The target is a TetR-family transcriptional regulator from Pseudomonadota, possibly a single domain of it: MKTDPSNLIEVSLSLFRSKGYRRTSMADIGRASGLLKGSIYHHFPNKERLLIEVIQHVISLFEDGVFAEARRTELSEKVRLDRMVDAVESYYIQHRVCALVHLWPDALQESTEAREMIQTFFRDWRDLLASLLEPRYGPAEAERLATDALARIEGAVIWLQIVGEESALRQCSEQVRGLL

The starting binder is a nanobody: EVQLLESGGGLVQAGDSLRLSCAASGRTSIIGRMGWFRQAPGKEREFVAAILTIGDRTYYADSVKGRFTISRDNAKNTVYLQMNSLKPEDTAIYYCAAGKSFLALRYNEASRYEYWGQGTQVTVSS

This is the structural model for those sequences.
Amino acid sequence: MKTDPSNLIEVSLSLFRSKGYRRTSMADIGRASGLLKGSIYHHFPNKERLLIEVIQHVISLFEDGVFAEARRTELSEKVRLDRMVDAVESYYIQHRVCALVHLWPDALQESTEAREMIQTFFRDWRDLLASLLEPRYGPAEAERLATDALARIEGAVIWLQIVGEESALRQCSEQVRGLL
Amino acid sequence: EVQLLESGGGLVQAGDSLRLSCAASGRTSIIGRMGWFRQAPGKEREFVAAILTIGDRTYYADSVKGRFTISRDNAKNTVYLQMNSLKPEDTAIYYCAAGKSFLALRYNEASRYEYWGQGTQVTVSS
């Protein structure tokens, strides 16, 4: 009957954002998606496999919606940076949490695969951002600025999550756009 | 923890086709890209083709564009290299490679690939 595992992944991501990984059961996911628990296990034999699939899904969303603009080499570095920052800002204002940072403590304890995928995601993002900055700043400074920018963005998202205020993220986004 | 096994190499005549396979096993969820490199006798290893595991975007060296096609079967964690219109200049050991990065950045650099197969010989006689 159930044949669409992408719905289960989206429901799981939403629950992980709101309840956290440890407090989300496979039964919770079944209820939220309208499926029997047995159908869930058919697609995802355990919660670790589901965690990995959720992480893969977040990476895919960033590739399609955030990082794709940076790949448009027909556009200037400034335009590509601005579009990437705008997309990230919009994504985090909508979801109000960085799912991968939120999942990091559980990934660290539960799955070396999940841990490595999250690490790779942030290194990739730094490398991509640095590639946009490199023509202006050179490779070493571009990497430093990219690291600083991501740290500020993620810190602003933590502020948004805990305090509920968007202003730190909007200010951080403007500062990052100002790098070029 | 990620292992790559190439197959499909062999001896063929110029103009023939050949299909290489590379099966990945182990912790395959961390693989963000797979590709092929080759090394002819007395030459440095060179990039041939790459495919990203998210979105299946493909990239080719200029010397093989239009003749070689890289593809992936994600259910089997297997990458293929279809080599058409083979030339003696294509003679080399072909290596399958896998990298953790999910992005296209520096896809043609061997240093961006953490896992390597042992290689399979392709020989194209005139």
């Amino acid at each position: 009957m159930k044949t669409d595992p992408s719905n289960l992944i989206e429901v799981s991501l939403s629950l992980f954002r709101s309840k956290g990984y440890r407090r989300t059961s496979m039964a919770d996911i079944g209820r939220a998606s309208g499926l029997l628990k047995g159908s869930i296990y058919h697609h995802f034999p355990n919660k670790e496999r589901l965690l990995i699939e959720v992480i893969q899904h977040v990476i895919s969303l960033f590739e399609d919606g955030v990082f794709a603009e940076a790949r448009r080499t027909e556009l200037s570095e400034k335009v590509r940076l601005d579009r990437m920052v705008d997309a990230v800002e919009s994504y985090y204002i909508q979801h109000r949490v960085c799912a991968l940072v939120h999942l990091w403590p559980d990934a660290l304890q539960e799955s070396t695969e999940a841990r490595e995928m999250i690490q790779t995601f942030f290194r990739d993002w730094r490398d991509l951002l640095a590639s946009l900055l490199e023509p202006r700043y050179g490779p070493a400074e571009a990497e430093r600025l990219a690291t600083d920018a991501l740290a500020r963005i993620e810190g602003a998202v933590i502020w948004l999550q805990i305090v509920g205020e968007e202003s730190a993220l909007r200010q951080c986004s403007e500062q990052v756009r100002g790098l070029l | 923890e990620v292992q790559l096994l190439e197959s499909g190499g062999g001896l063929v005549q110029a103009g023939d086709s050949l299909r290489l396979s590379c099966a990945a096993s182990g912790r395959t969820s961390i693989i963000g890209r797979m590709g092929w490199f080759r090394q002819a006798p007395g030459k440095e290893r060179e990039f041939v083709a790459a495919i990203l595991t998210i979105g299946d975007r493909t990239y080719y060296a200029d010397s093989v564009k239009g003749r070689f096609t890289i593809s992936r079967d994600n259910a089997k964690n297997t990458v293929y290299l279809q080599m058409n219109s083979l030339k003696p200049e294509d003679t080399a050991i072909y290596y399958c490679a896998a990298g953790k990065s999910f992005l296209a950045l520096r896809y043609n650099e061997a240093s961006r690939y953490e896992y390597w197969g042992q290689g399979t010989q392709v020989t194209v006689s005139s």

The site is helical, with one stretch of the target running from Q56 to R71 and another from E113 to S131. Hydrophobic residues such as I59, F67, M117, F121 and L128 sit among the acidic E63, D64, E113, E116, D124 and D127. Numbering is sequential along each chain, without an antibody scheme. All structures and binding effects here are computed estimates that experiments would have to confirm. The reference is the best design so far, initially the starting nanobody.

## Trial 1: position 102

The edit is F to I at position 102 in CDR3, where the ring rests against target I59, M117 and T120 and the backbone hydrogen-bonds to D124. It is predicted to be very harmful. The variant has no reliable placement, perhaps because the smaller, branched side chain fills this patch poorly in the present arrangement.

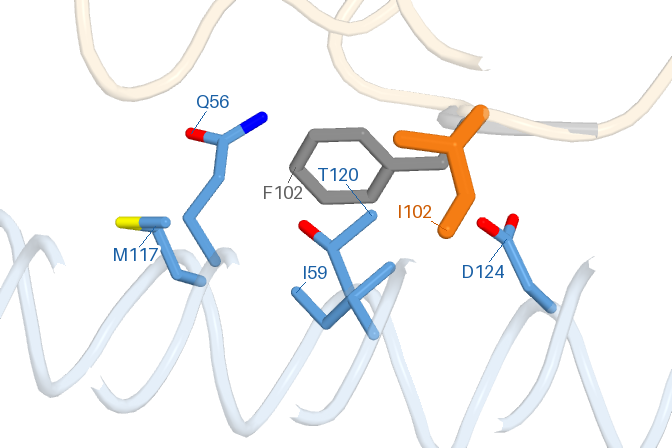
F to I at position 102, overlaid on the earlier design's pose near I59, M117, T120 and D124, with the old side chain gray, the new one orange and target residues blue. Here and below, any dashes link polar atoms that lie close in one sampled model; the discussion ignores those that don't recur across predictions.

## Trial 2: position 112

Binder R112 in CDR3 forms a salt bridge with target D127, and the edit is R to K at position 112. This is predicted to be harmless, with no real gain, so the reference stays. Lysine keeps the charge but makes no lasting contact, suggesting that the bridge contributes little here.

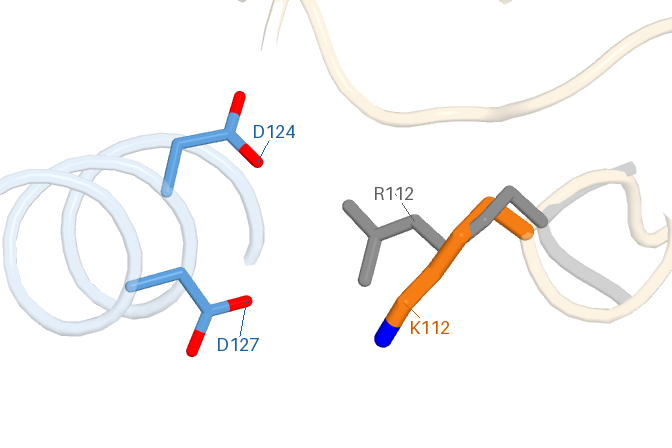
R to K at position 112, with target D124 and D127.

## Trial 3: position 27

In CDR1, R to N at position 27 replaces an arginine that lies against target E113 and pairs with E116. The modelled interaction gets much weaker. No dependable pose emerges, possibly because the short amide offers too little packing surface along this edge.

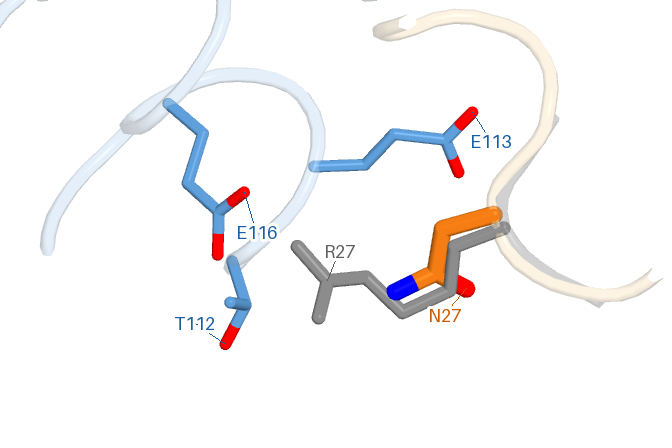
R to N at position 27, with target T112, E113 and E116.

## Trial 4: position 27

The same arginine, with its contacts to target E113 and E116, now undergoes R to H at position 27. The edit is predicted to boost binding and becomes the reference. Histidine packs against target T112 and E113, while binder I54 gains contact with E63. The salt bridge appears dispensable, and a ring may supply packing that asparagine cannot.

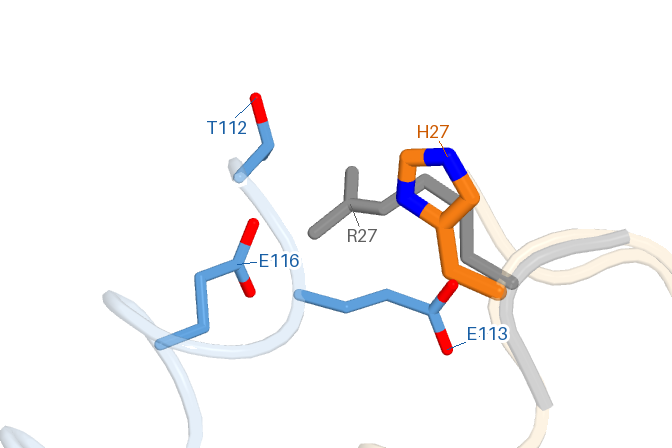
R to H at position 27, with target T112, E113 and E116.

## Trial 5: position 102

With binder H27 in place, the edit is F to I at position 102. The phenylalanine here touches target I59 and T120, and its backbone bonds to D124. The result is computed to be strongly unfavorable. Again the complex cannot be placed with confidence, so the CDR1 change evidently does not make up for losing the ring.

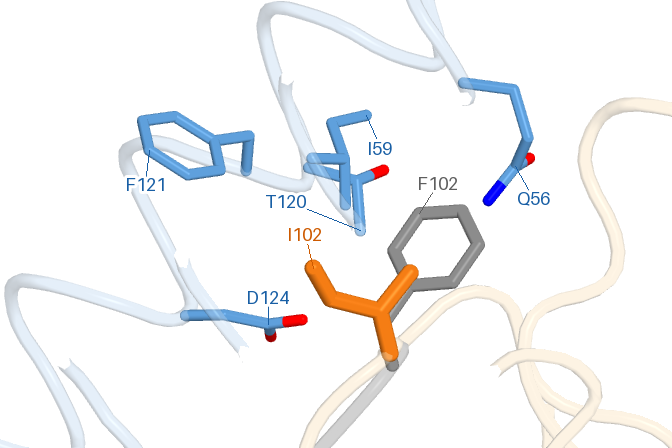
F to I at position 102, with target I59, T120, F121 and D124.

## Trial 6: positions 28 and 57

This trial pairs T to N at position 28 with R to Y at position 57. Binder T28 grazes target E113, and R57 in CDR2 sits near the like-charged target R71. The modelled interface deteriorates sharply. Binder Y57 hydrogen-bonds to target D64, I30 reaches T120 and L103 reaches E63, but N28 has no stable partner. Binder H27 loses target E113, and S29 loses its hydrogen bonds to R49 and E113. That loosening of CDR1 may outweigh the gains, though neither edit can be singled out.

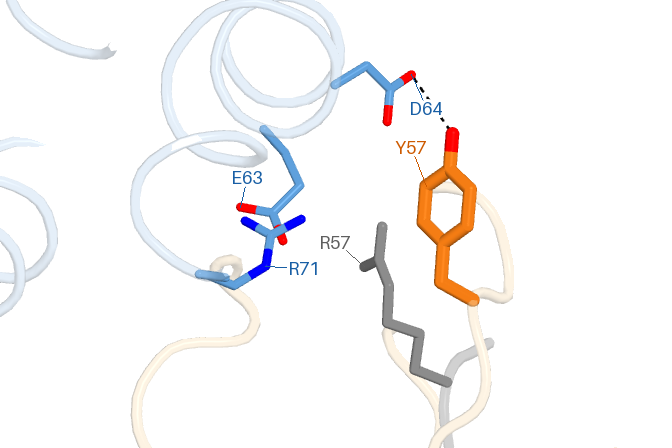
R to Y at position 57, with target E63, D64 and R71.

## Trial 7: positions 57 and 101

Here R to K at position 57, near target R71, accompanies S to G at position 101, where the serine hydrogen-bonds to target D124. Together they are predicted to diminish binding greatly, and no credible pose remains. Glycine removes a hydroxyl and may make CDR3 too flexible, but the lysine could also be responsible.

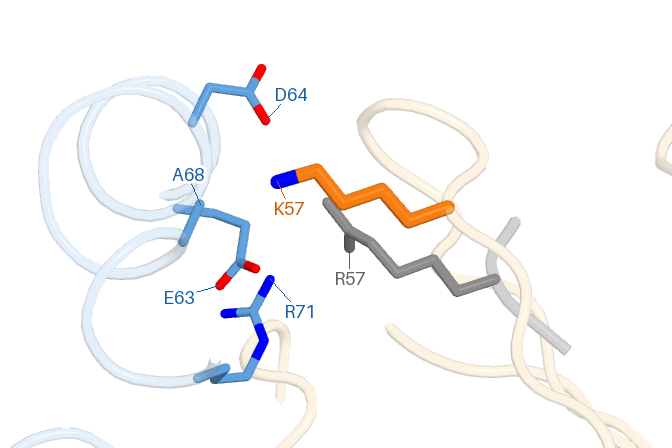
R to K at position 57, with target E63, D64, A68 and R71.

## Trial 8: position 104

The edit is A to V at position 104, a CDR3 residue with no consistent target contact. It is predicted to be very harmful. Valine does pack against target R71, so the contacts do not explain the loss. The extra bulk may sit badly with the loop in this pose.

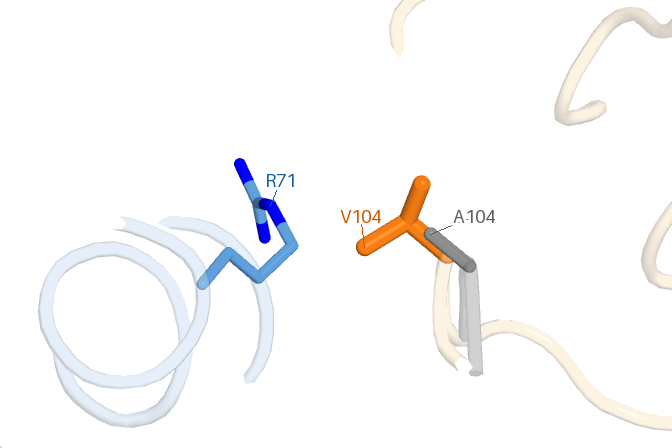
A to V at position 104, with target R71.

## Trial 9: positions 30, 54 and 112

The edits are I to N at position 30, I to Q at position 54 and R to Y at position 112. Binder I30 packs against target E113 and E116, I54 covers I59, S60 and E63, and R112 pairs with D127. The combination is computed to be highly unfavorable and yields no trustworthy pose. Replacing hydrophobic packing groups with amides is a plausible cause, although the individual effects are unresolved.

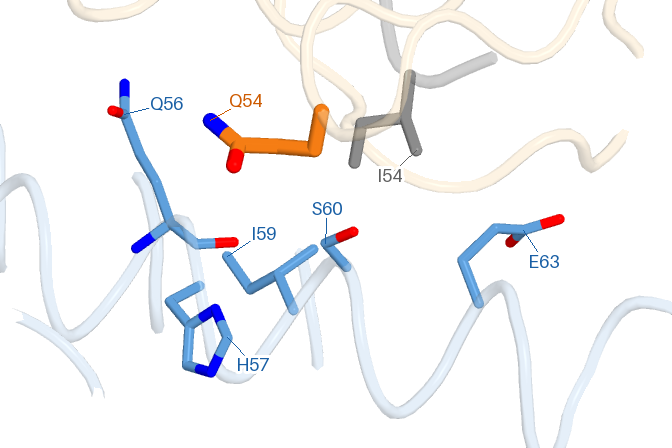
I to Q at position 54, with target Q56, I59, S60 and E63.

## Trial 10: position 28

Binder T28, which just brushes target E113, is changed on its own: T to Y at position 28. The modelled interaction is essentially unchanged, and the reference stands. Even the large ring only skims target R49 and E113, consistent with a peripheral position.

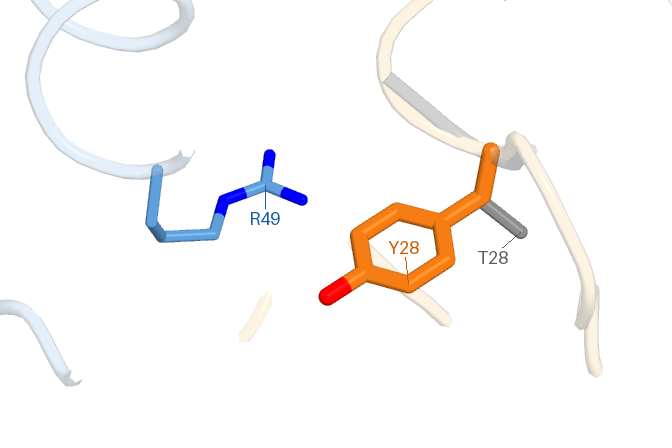
T to Y at position 28, with target R49.

## Trial 11: positions 102 and 105

This trial combines F to I at position 102 with L to W at position 105. Binder F102 touches target I59, T120 and, through its backbone, D124, while L105 rests on D127 and S131. The modelled interface improves, and both edits enter the reference.

The pose shifts. Binder W105 spreads across target R71, T73, L128 and S131, and I102 keeps the phenylalanine's contacts while adding F121. Binder R57 now forms a salt bridge with target D64, I54 reaches Q56 and L103 reaches E63. In exchange, binder H27 and S29 release target E113, and S29 also releases R49. Since isoleucine alone is unfavorable on the same reference, tryptophan makes the difference, probably by anchoring a pose that accommodates it. Whether I102 itself helps is unknown.

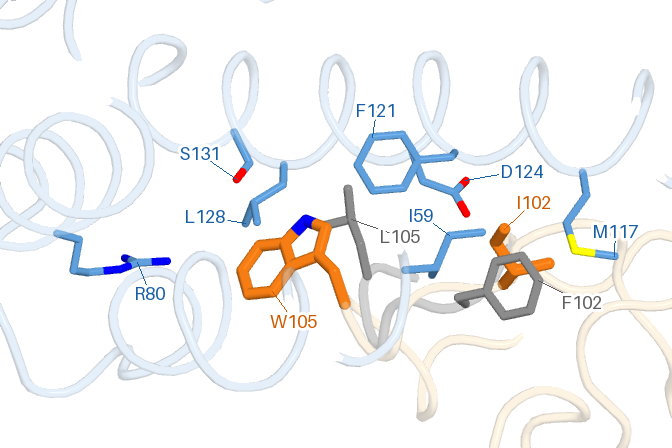
F to I at position 102 and L to W at position 105, with target I59, F121, D124, L128 and S131.

## Trial 12: positions 29, 52 and 101

The edits are S to Y at position 29, L to H at position 52 and S to Y at position 101. Binder S29 and L52 lightly touch target E116 and E63, respectively, and S101 hydrogen-bonds to D124. The set is predicted to diminish binding severely. The model finds no convincing arrangement, perhaps because the rings crowd the interface or the serine's bond to D124 is lost.

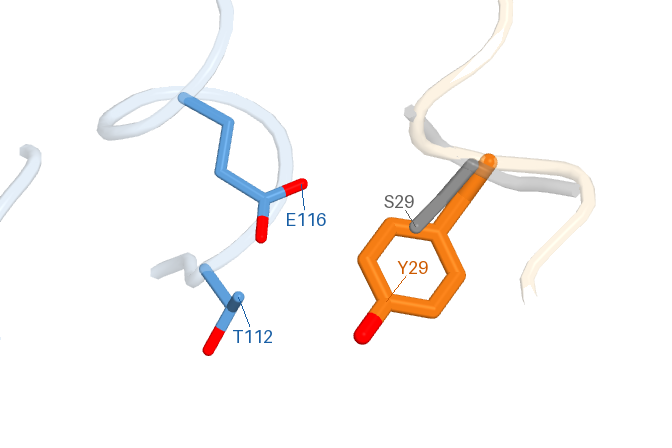
S to Y at position 29, overlaid on the earlier design's pose near target T112 and E116.

## Trial 13: positions 54 and 57

In CDR2, I to T at position 54 comes with R to N at position 57. The isoleucine packs against target Q56 and I59, and the arginine pairs with D64. The modelled interaction gets far weaker, with no settled pose. Giving up hydrophobic surface and a complementary charge together could undo this loop's hold.

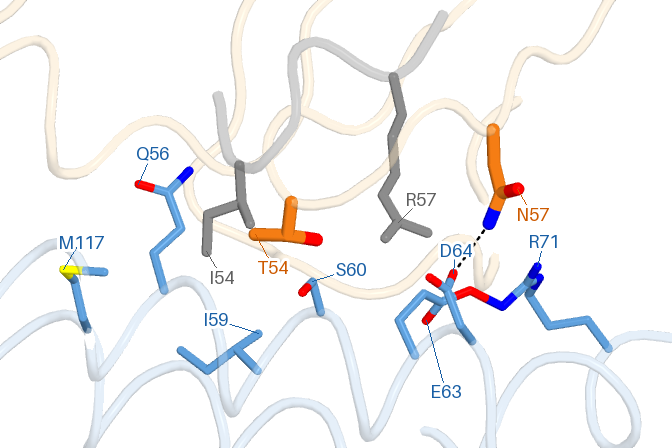
I to T at position 54 and R to N at position 57, with target Q56, I59, D64 and R71.

## Trial 14: positions 57, 102 and 105

This trial makes R to H at position 57, I to H at position 102 and W to Y at position 105. Binder R57 pairs with target D64, I102 contacts I59, T120, F121 and D124, and W105 spans R71, T73, L128 and S131. The changes are predicted to be very harmful, leaving the pose uncertain. A weakened charge pair, a polar ring in a hydrophobic patch and a smaller aromatic anchor could each contribute.

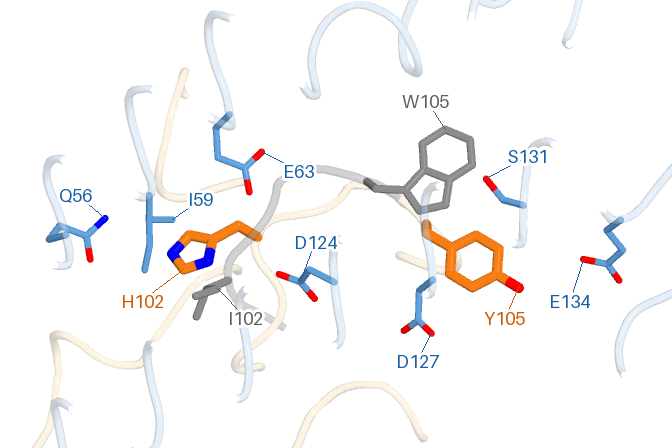
W to Y at position 105 and I to H at position 102, with target I59, D124, D127 and S131.

## Trial 15: positions 30, 54 and 104

The edits are I to F at position 30, I to L at position 54 and A to V at position 104. Binder I30 grazes target E116, I54 packs against Q56 and I59, and A104 touches R71 while its backbone bonds to E63. The combination is predicted to be helpful and becomes the reference.

Binder F30 packs against target E116 and M117, with a backbone hydrogen bond to E116. Binder L54 extends its coverage to S60 and E63, and V104 adds packing against E63. Binder W105 trades T73 for D127, and L103 leaves E63. Broader packing probably explains the gain, but no edit can claim it alone. Valine, unfavorable in trial 8, may be accommodated by the shifted pose or offset by the accompanying edits.

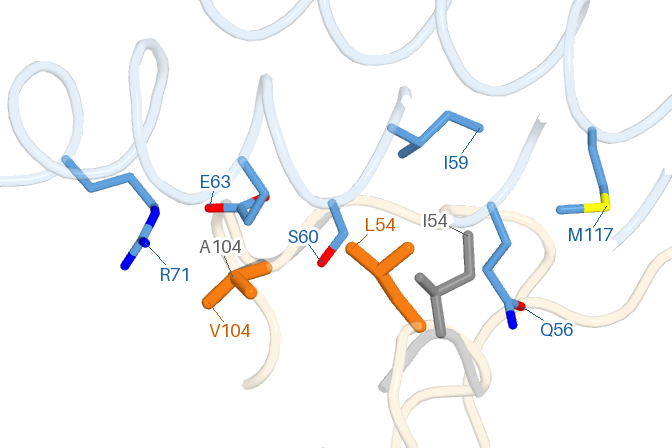
I to L at position 54 and A to V at position 104, with target Q56, I59, S60, E63 and R71.

## What the target wants

The best design overall is that of trial 15: EVQLLESGGGLVQAGDSLRLSCAASGHTSFIGRMGWFRQAPGKEREFVAAILTLGDRTYYADSVKGRFTISRDNAKNTVYLQMNSLKPEDTAIYYCAAGKSILVWRYNEASRYEYWGQGTQVTVSS

It carries H27, F30, L54, I102, V104 and W105, has a confidently modelled interface, and is predicted to bind far better than the start.

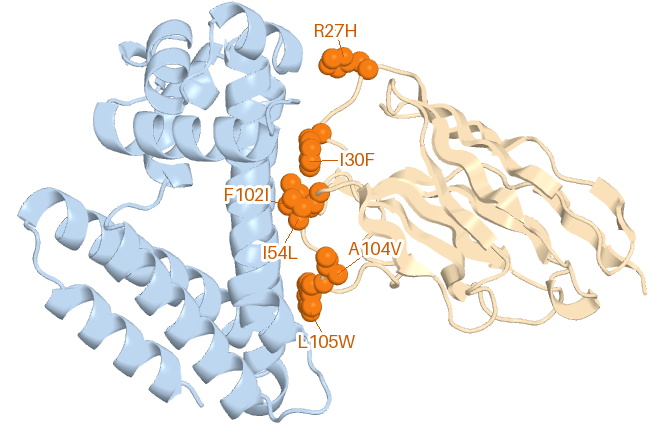
The final complex, with the target pale blue, the binder pale orange and side chains that differ from the start as orange spheres.

The predictions favor hydrophobic packing centered on CDR3, with polar contacts to the surrounding acids. Binder I102 and L103 cover target I59, F67, T120 and F121, and their backbones join the S101 hydroxyl in bonding to D124. A large aromatic at 105 suits the surface around target R71, L128 and S131. On the flanks, the predictions favor an aliphatic residue at 54 over target I59, a hydrophobic ring at 30 near M117, and arginine at 57 facing D64 and S60. Binder R112 pairs with target D124 and D127, though lysine is tolerated in the starting design. Binder H27 helps early but is not among the final contacts.

The predictions discourage asparagine at 27, and isoleucine at 102 or valine at 104 in the original pose without their accompanying edits. Polar replacements at 30, 54 and 102, and loss of S101 or R57, also look best avoided, although that evidence comes entirely from combined edits.